Client: The target is CRISPR system Cms protein Csm2, from Bacillota: MKTINETNYVDKAEKAIRSLRDKAEQQRKGRGELKIVTTSKIRNLLAMTADIYNQVLRCQKDSLDEKLKGRMEYLRVRFMYECGRDDKDKLVTNFVNEAQILDVLKEINGSKKNYILFSRYMEALIAFHKYYGGKD

The starting nanobody, numbered sequentially along its chain, is: QVQLVESGGGLVQAGGSLRLSCAASGITFSDYFLAWYRQDPGKQRALVARIPSDGSTIYDDSVKGRFTISRDNAKNTVHLQMNSLKPEDTAVYYCNALDTDEMEFYWGQGTQVTVSS

Co-folded model of the target and the binder:
């Protein structure tokens, strides 16, 4: 995977969250609430991945079957849909762009190992977002 | 009960060296991603170096070539060798252990590093 790998995904997740927060703070300029995606929303996005994750874990081969590949293409479409639903403040869009989630999803390329890495990356994003004071 | 204890901080002149150490109790480091973070006054903690469980290393650009992170799983310790120190390296340094299965962070109390001109 080009965007993330087994050694840098934690660092990439932290940098993405810090960048997202810095940009939101610059936009706020000390006025009102910080407009940033909630931790609960990120968990909901990850929940879309959970059923696929369980099926991926049961695969014996790294090359996933056509059914699972189809479900991963649907997942990519679902992420784009969730971005479109949040069009007013672009909270989901900004998160998805800063974390490069659509690129990571494309780079899974039917690989079990890469899907597991993607899932760990999402968990890392949630963990850092919560740690840096993200609201539920 | 998990405890991470840092040591090896102090005052050093620019160009000097320090070696930070972190010992753990209540967890076994071998399966953890270990890291050193620094905190400047009024700022959030920032990554300095990380060493995943496989022993690969990641460094902030500002410290590449000067700092070396290492782990000793047998002694349940992680270290940061800090060479060619600059006044800009002055900060509180924190040991961090991350359980990537549970996505849970453990932190030490911090150790002060002060680099004088």
């Amino acid at each position: 995977m080009k965007t993330i790998n087994e050694t840098n995904y934690v660092d990439k997740a932290e940098k993405a969250i810090r960048s997202l927060r810095d940009k939101a703070e610059q936009q706020r300029k000390g006025r009102g609430e910080l407009k940033i995606v909630t931790t609960s929303k990120i968990r909901n996005l990850l929940a879309m991945t959970a059923d696929i994750y369980n099926q991926v874990l049961r695969c014996q081969k790294d090359s996933l079957d056509e059914k699972l590949k189809g479900r991963m293409e649907y997942l990519r479409v679902r992420f784009m849909y969730e971005c479109g639903r949040d069009d007013k403040d672009k909270l989901v869009t900004n998160f998805v762009n800063e974390a490069q989630i659509l690129d990571v999803l494309k780079e899974i390329n039917g690989s079990k190992k890469n899907y597991i890495l993607f899932s760990r990356y999402m968990e890392a994003l949630i963990a850092f977002h919560k740690y840096y004071g993200g609201k539920d | 009960q998990v405890q991470l204890v840092e040591s090896g901080g102090g005052l050093v002149q620019a160009g000097g060296s320090l070696r930070l150490s972190c010992a753990a109790s209540g967890i076994t480091f071998s399966d953890y991603f270990l890291a050193w973070y620094r905190q400047d006054p009024g700022k959030q903690r920032a990554l300095v170096a990380r060493i995943p469980s496989d022993g690969s290393t990641i460094y902030d650009d500002s410290v590449k070539g000067r700092f070396t992170i290492s782990r000793d799983n047998a002694k349940n310790t992680v270290h940061l060798q800090m060479n060619s120190l600059k006044p800009e390296d002055t900060a509180v340094y924190y040991c961090n252990a991350l359980d990537t299965d549970e996505m849970e962070f453990y932190w030490g109390q911090g150790t002060q590093v002060t680099v004088s001109s």

Consultant: Every structure and binding effect I describe comes from computation, not laboratory measurement.

Client: Will the target be bound less tightly after F33T?

Consultant: Yes, far less tightly, by prediction. The binder's Phe33, in CDR1, rests against the target's Tyr9 and Val10. Threonine is small and polar, probably covering that nonpolar patch poorly, and the variant cannot be placed reliably.

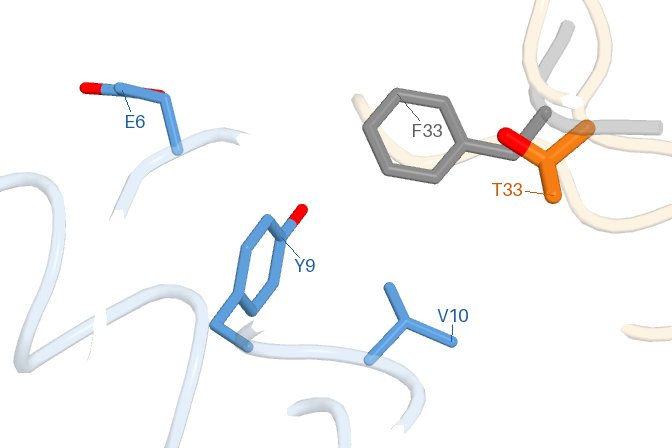
F33T is shown with the old side chain gray, the new one orange, and target residues Glu6, Tyr9 and Val10 blue. Throughout, dashed lines are the polar contacts of just the one model drawn; only those that persist from model to model count as bonds in the text.

Client: Would the F33P variant be a stronger or a weaker candidate?

Consultant: Weaker, the prediction suggests, with no dependable binding geometry. Proline lacks the aromatic ring that meets the target's Tyr9 and Val10, and may also constrain CDR1.

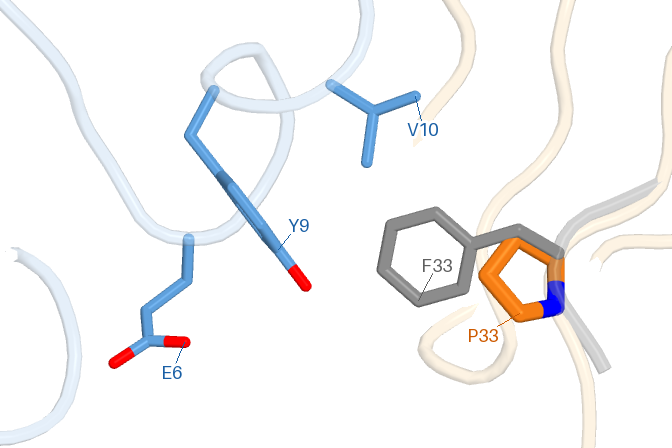
F33P is overlaid on the parent's pose beside target Glu6, Tyr9 and Val10.

Client: Can F105I be regarded as beneficial for engaging the target?

Consultant: No, it is predicted to be strongly detrimental. The binder's Phe105, in CDR3, lies against the target's helical Ala127 and Phe128. With isoleucine the placement becomes uncertain, so hydrophobicity alone seems insufficient here.

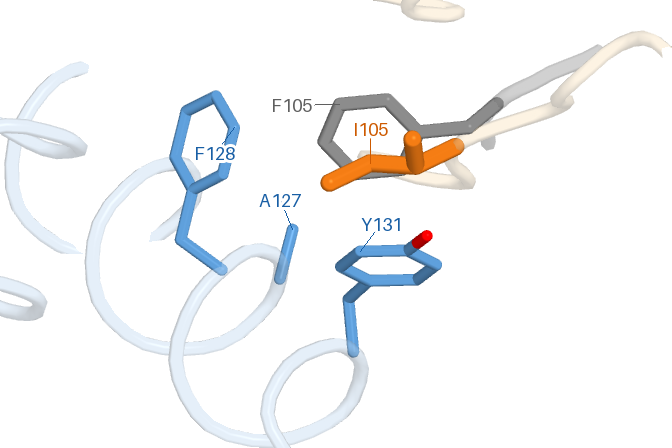
F105I is shown beside target Ala127, Phe128 and Tyr131.

Client: Verdict on F33L with F105L?

Consultant: Strongly detrimental, as modelled. Leucines replace the rings that meet the target's Tyr9 and Val10 on one side and Ala127 and Phe128 on the other. No trustworthy complex emerges, and I cannot divide the blame.

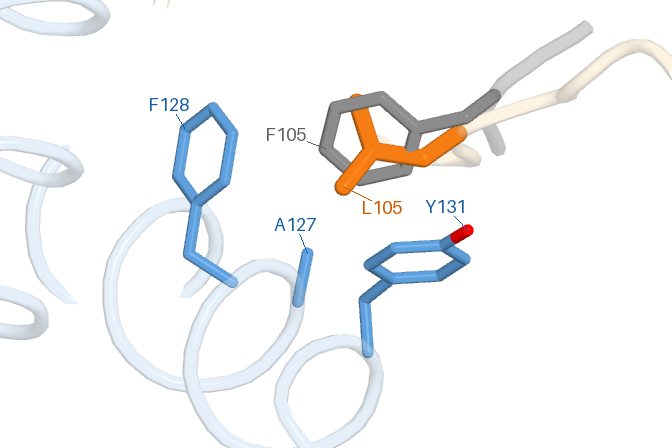
F105L is shown near target Ala127, Phe128 and Tyr131.

Client: Is binding impaired by S56N with I58P?

Consultant: Yes, predicted binding is severely impaired. In the binder's CDR2, Ser56 touches the target's Thr7, while Ile58 meets Asn8 and Asp11. The variant has no reliable arrangement. Proline could distort the backbone, but neither change is isolated.

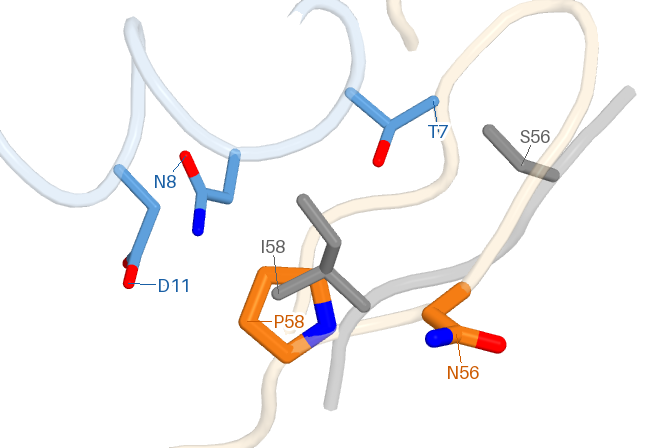
I58P and S56N are shown with target Thr7, Asn8 and Asp11.

Client: Will the target be bound less tightly after Y32L, L98F and T100V?

Consultant: No, more tightly, by prediction, and this becomes the parent sequence. In CDR3, Phe98 keeps leucine's contact with the target's Val10 and also reaches Ala124 and Ala127. Val100 settles against the target's Tyr9 and Arg120, where threonine only grazed Tyr9. Position 32, in CDR1, makes no lasting contact either way.

The binder's Met103 shifts from the target's Ala124 to Ile126 and Ala127, its Asp101 nears the target's like-charged Glu123, and its Arg45 loses a backbone hydrogen bond to Tyr132. Fuller nonpolar packing plausibly outweighs those costs, but the credit belongs to the combination.

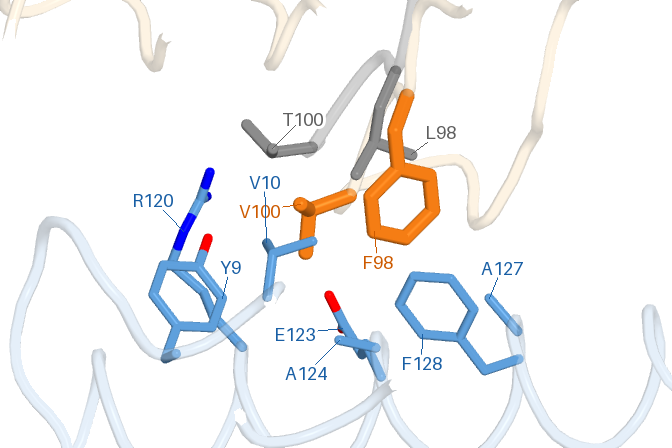
T100V and L98F are shown with target Tyr9, Val10, Arg120, Ala124 and Ala127.

Client: Would F33T on this new parent be a stronger or a weaker candidate?

Consultant: Much weaker, the prediction suggests, and again without a credible placement. The added CDR3 packing apparently cannot replace the ring against the target's Tyr9 and Val10.

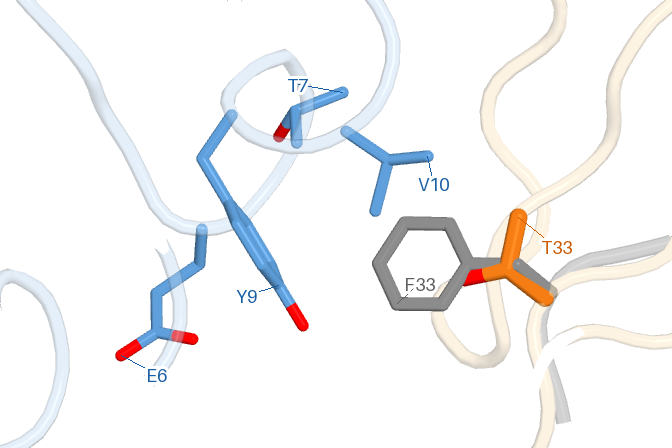
F33T is shown near target Glu6, Thr7, Tyr9 and Val10.

Client: Can D54N be regarded as beneficial?

Consultant: Yes, it is predicted to be beneficial, and is carried forward. The binder's Asp54, in CDR2, only brushes the target's Thr7, and asparagine makes no persistent contact. Removing a negative charge may help, but the contacts do not explain the gain.

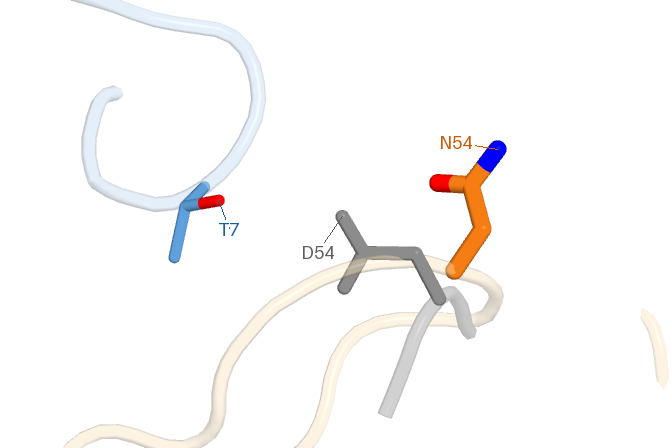
D54N is shown beside target Thr7.

Client: Verdict on D101R?

Consultant: Beneficial, as modelled, so it joins the parent sequence. The binder's Asp101, in CDR3, forms a salt bridge with the target's Arg120 but sits near the negative Glu123. Arginine gives up the bridge and lies against Arg120 despite their matching charges, while the binder's Arg45 gains a backbone hydrogen bond to the target's Arg18. Relief from Glu123 and the new contacts may compensate, though the charges alone give no clear explanation.

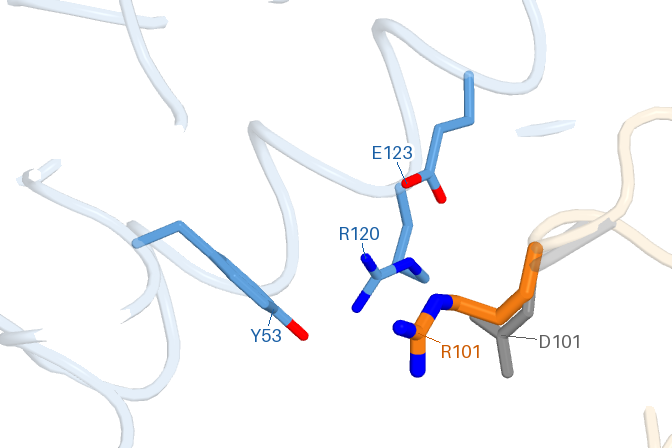
D101R is shown with target Tyr53, Arg120 and Glu123.

Client: Is binding impaired by R50H?

Consultant: Yes, predicted binding is severely impaired. The binder's Arg50, in CDR2, touches the target's Val10 and forms salt bridges with Asp11 and Glu14. Histidine, shorter and mostly neutral, probably cannot serve this acidic patch, and the docking becomes uncertain.

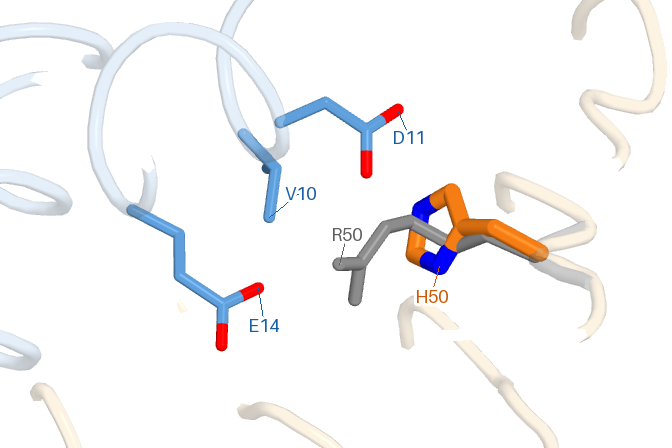
R50H is overlaid on the parent's pose beside target Val10, Asp11 and Glu14.

Client: Will the target be bound less tightly after S53P with S56N?

Consultant: No, more tightly, by prediction, and both are kept. In CDR2, Ser56 merely skims the target's Thr7, whereas Asn56 packs against it and hydrogen-bonds to it. The binder's Asn54 now bonds to Thr7 too. Position 53 has no stable contact before or after, though proline may steady the loop. This points toward I58P as the earlier pair's problem, without proving it.

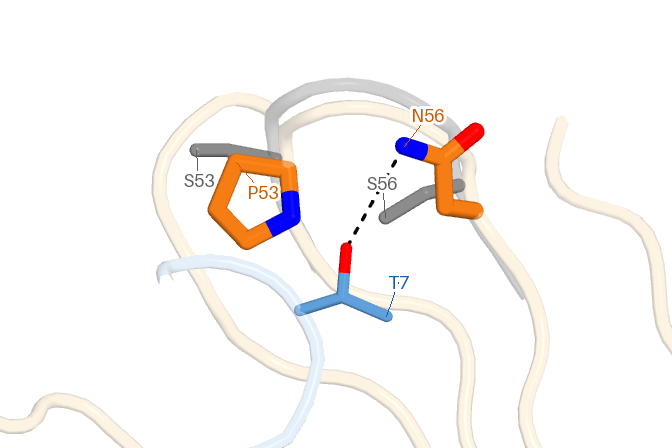
S56N and S53P are shown with target Thr7.

Client: Would the variant with F33S, P52N and F105W be stronger or weaker?

Consultant: Much weaker, the prediction suggests, with no convincing complex. The changes disturb the binder's Phe33 against the target's Tyr9 and Val10, its CDR2 Pro52 against Thr7, and its Phe105 against Ala127, Phe128 and Tyr131. Tryptophan's own effect cannot be separated out.

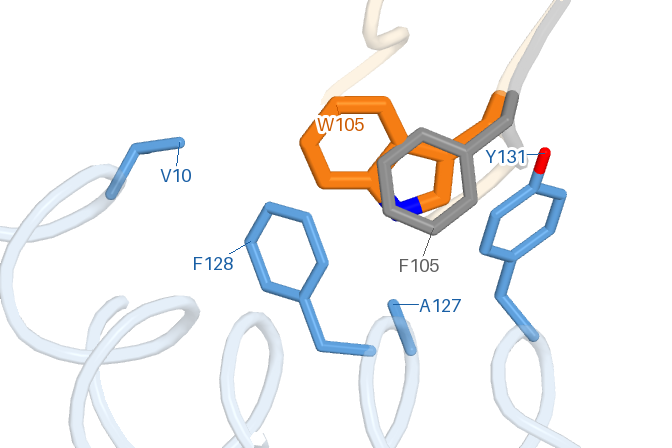
F105W is overlaid on the parent's pose near target Val10, Ala127, Phe128 and Tyr131.

Client: Can F33S alone be regarded as beneficial?

Consultant: No, it is predicted to be strongly detrimental. Serine loses the ring's hold on the target's Tyr9 and Val10. Packing also disappears between the binder's Arg50, Val100 and Arg101 and the target's Asp11, Tyr9 and Arg120, respectively, although the binder's Arg45 gains a hydrogen bond to Tyr131. Phe33 thus seems to support contacts beyond its own.

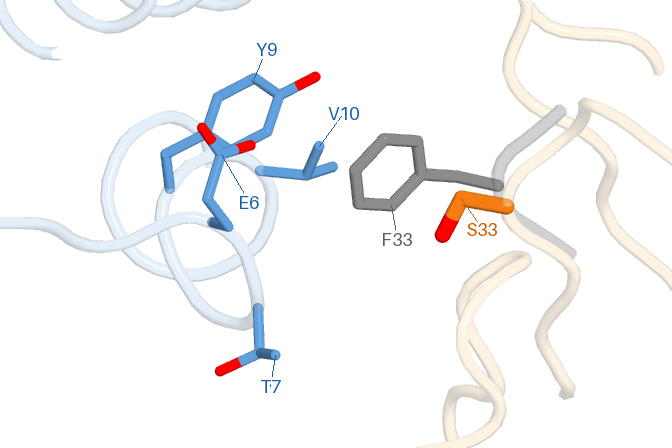
F33S is shown beside target Glu6, Thr7, Tyr9 and Val10.

Client: Verdict on I58A, M103Q and F105L together?

Consultant: Strongly detrimental, as modelled. The binder's Ile58 covers the target's Thr7, Asn8 and Asp11, while alanine scarcely reaches Asp11. Gln103 keeps methionine's contacts with the target's Glu123, Ile126 and Ala127, but is more polar. Leu105 retains the target's Phe128 and Tyr131 and loses Ala127. Thinner nonpolar packing is a likely cause, with each change's share unknown.

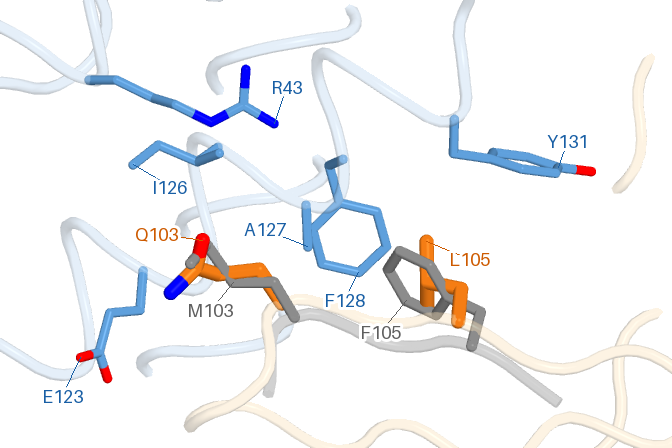
M103Q and F105L are shown with target Glu123, Ile126, Ala127, Phe128 and Tyr131.

Client: Is binding impaired by V100L with M103R?

Consultant: Yes, predicted binding is severely impaired. Leu100 adds the target's Glu123 and Ala124 to valine's contacts. Arg103 still meets the target's Ile126 and Ala127 and forms a salt bridge with Glu123, but approaches its positive Arg43. The binder's Trp107 gains a hydrogen bond to the target's Tyr131, yet its Pro52 and Asn54 lose Thr7, and its Arg50 loses packing against Asp11. The larger side chains may shift the binder at CDR2's expense.

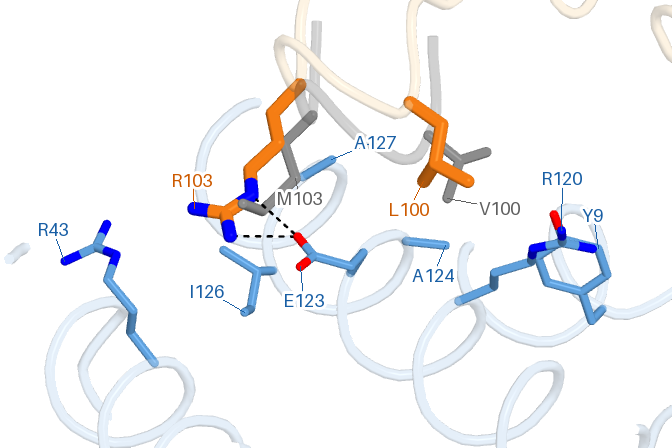
M103R and V100L are shown with target Tyr9, Arg43, Arg120, Glu123, Ile126 and Ala127.

Client: Will the target be bound less tightly after F33Y?

Consultant: Yes, far less tightly, by prediction. Tyrosine preserves the packing against the target's Tyr9 and Val10 and adds a hydrogen bond to Tyr9, but the binder's Pro52 and Asn54 lose their contacts with the target's Thr7. Accommodating the hydroxyl may displace CDR2, so a ring alone is apparently not enough.

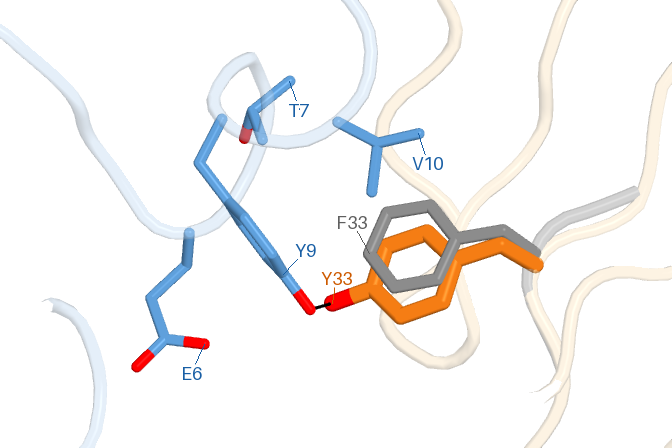
F33Y is shown near target Glu6, Thr7, Tyr9 and Val10.

Client: Would F33S with R101D be a stronger or a weaker candidate?

Consultant: Much weaker, the prediction suggests, with no reliable placement. It removes the ring facing the target's Tyr9 and Val10 and the arginine lying against Arg120. F33S is already very costly alone, so this says little about Asp101.

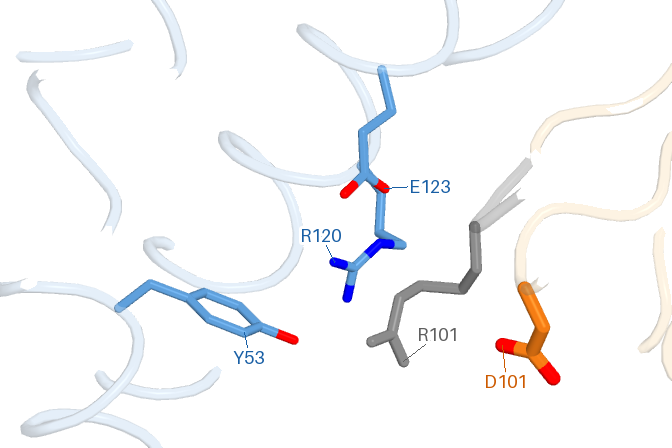
R101D is overlaid on the parent's pose beside target Tyr53, Arg120 and Glu123.

Client: Which sequence is best overall?

Consultant: The one carrying Y32L, S53P, D54N, S56N, L98F, T100V and D101R has a confidently modelled interface and is predicted to bind far better than the start: QVQLVESGGGLVQAGGSLRLSCAASGITFSDLFLAWYRQDPGKQRALVARIPPNGNTIYDDSVKGRFTISRDNAKNTVHLQMNSLKPEDTAVYYCNAFDVREMEFYWGQGTQVTVSS

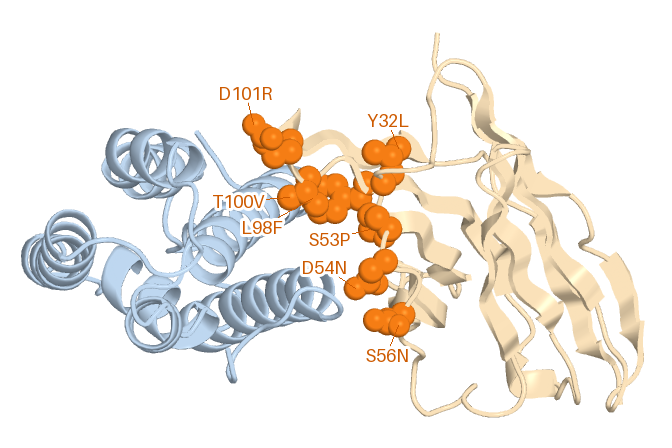
The final complex shows the target pale blue, the binder pale orange, and side chains differing from the start as orange spheres.

Client: What does this target want from a binder?

Consultant: The predictions favor phenylalanine at binder position 33, against the target's Tyr9 and Val10, and at 105, against Ala127, Phe128 and Tyr131. They favor arginine at 50 for the acidic Asp11 and Glu14. With less certainty about individual contributions, they favor nonpolar Phe98, Val100 and Met103 across the target's helices, Arg101 beside its Arg120, and Pro52, Asn54, Asn56 and Ile58 around its Thr7. In the binder's framework, Tyr37 meets the target's Glu14, Gln44 and Arg45 meet Arg18, and Trp107 meets Tyr131.

They disfavor shrinking the rings at binder positions 33 and 105, adding a hydroxyl to Phe33, putting histidine at 50, and gaining a local hydrogen bond or salt bridge while loosening CDR2's hold on the target's Thr7.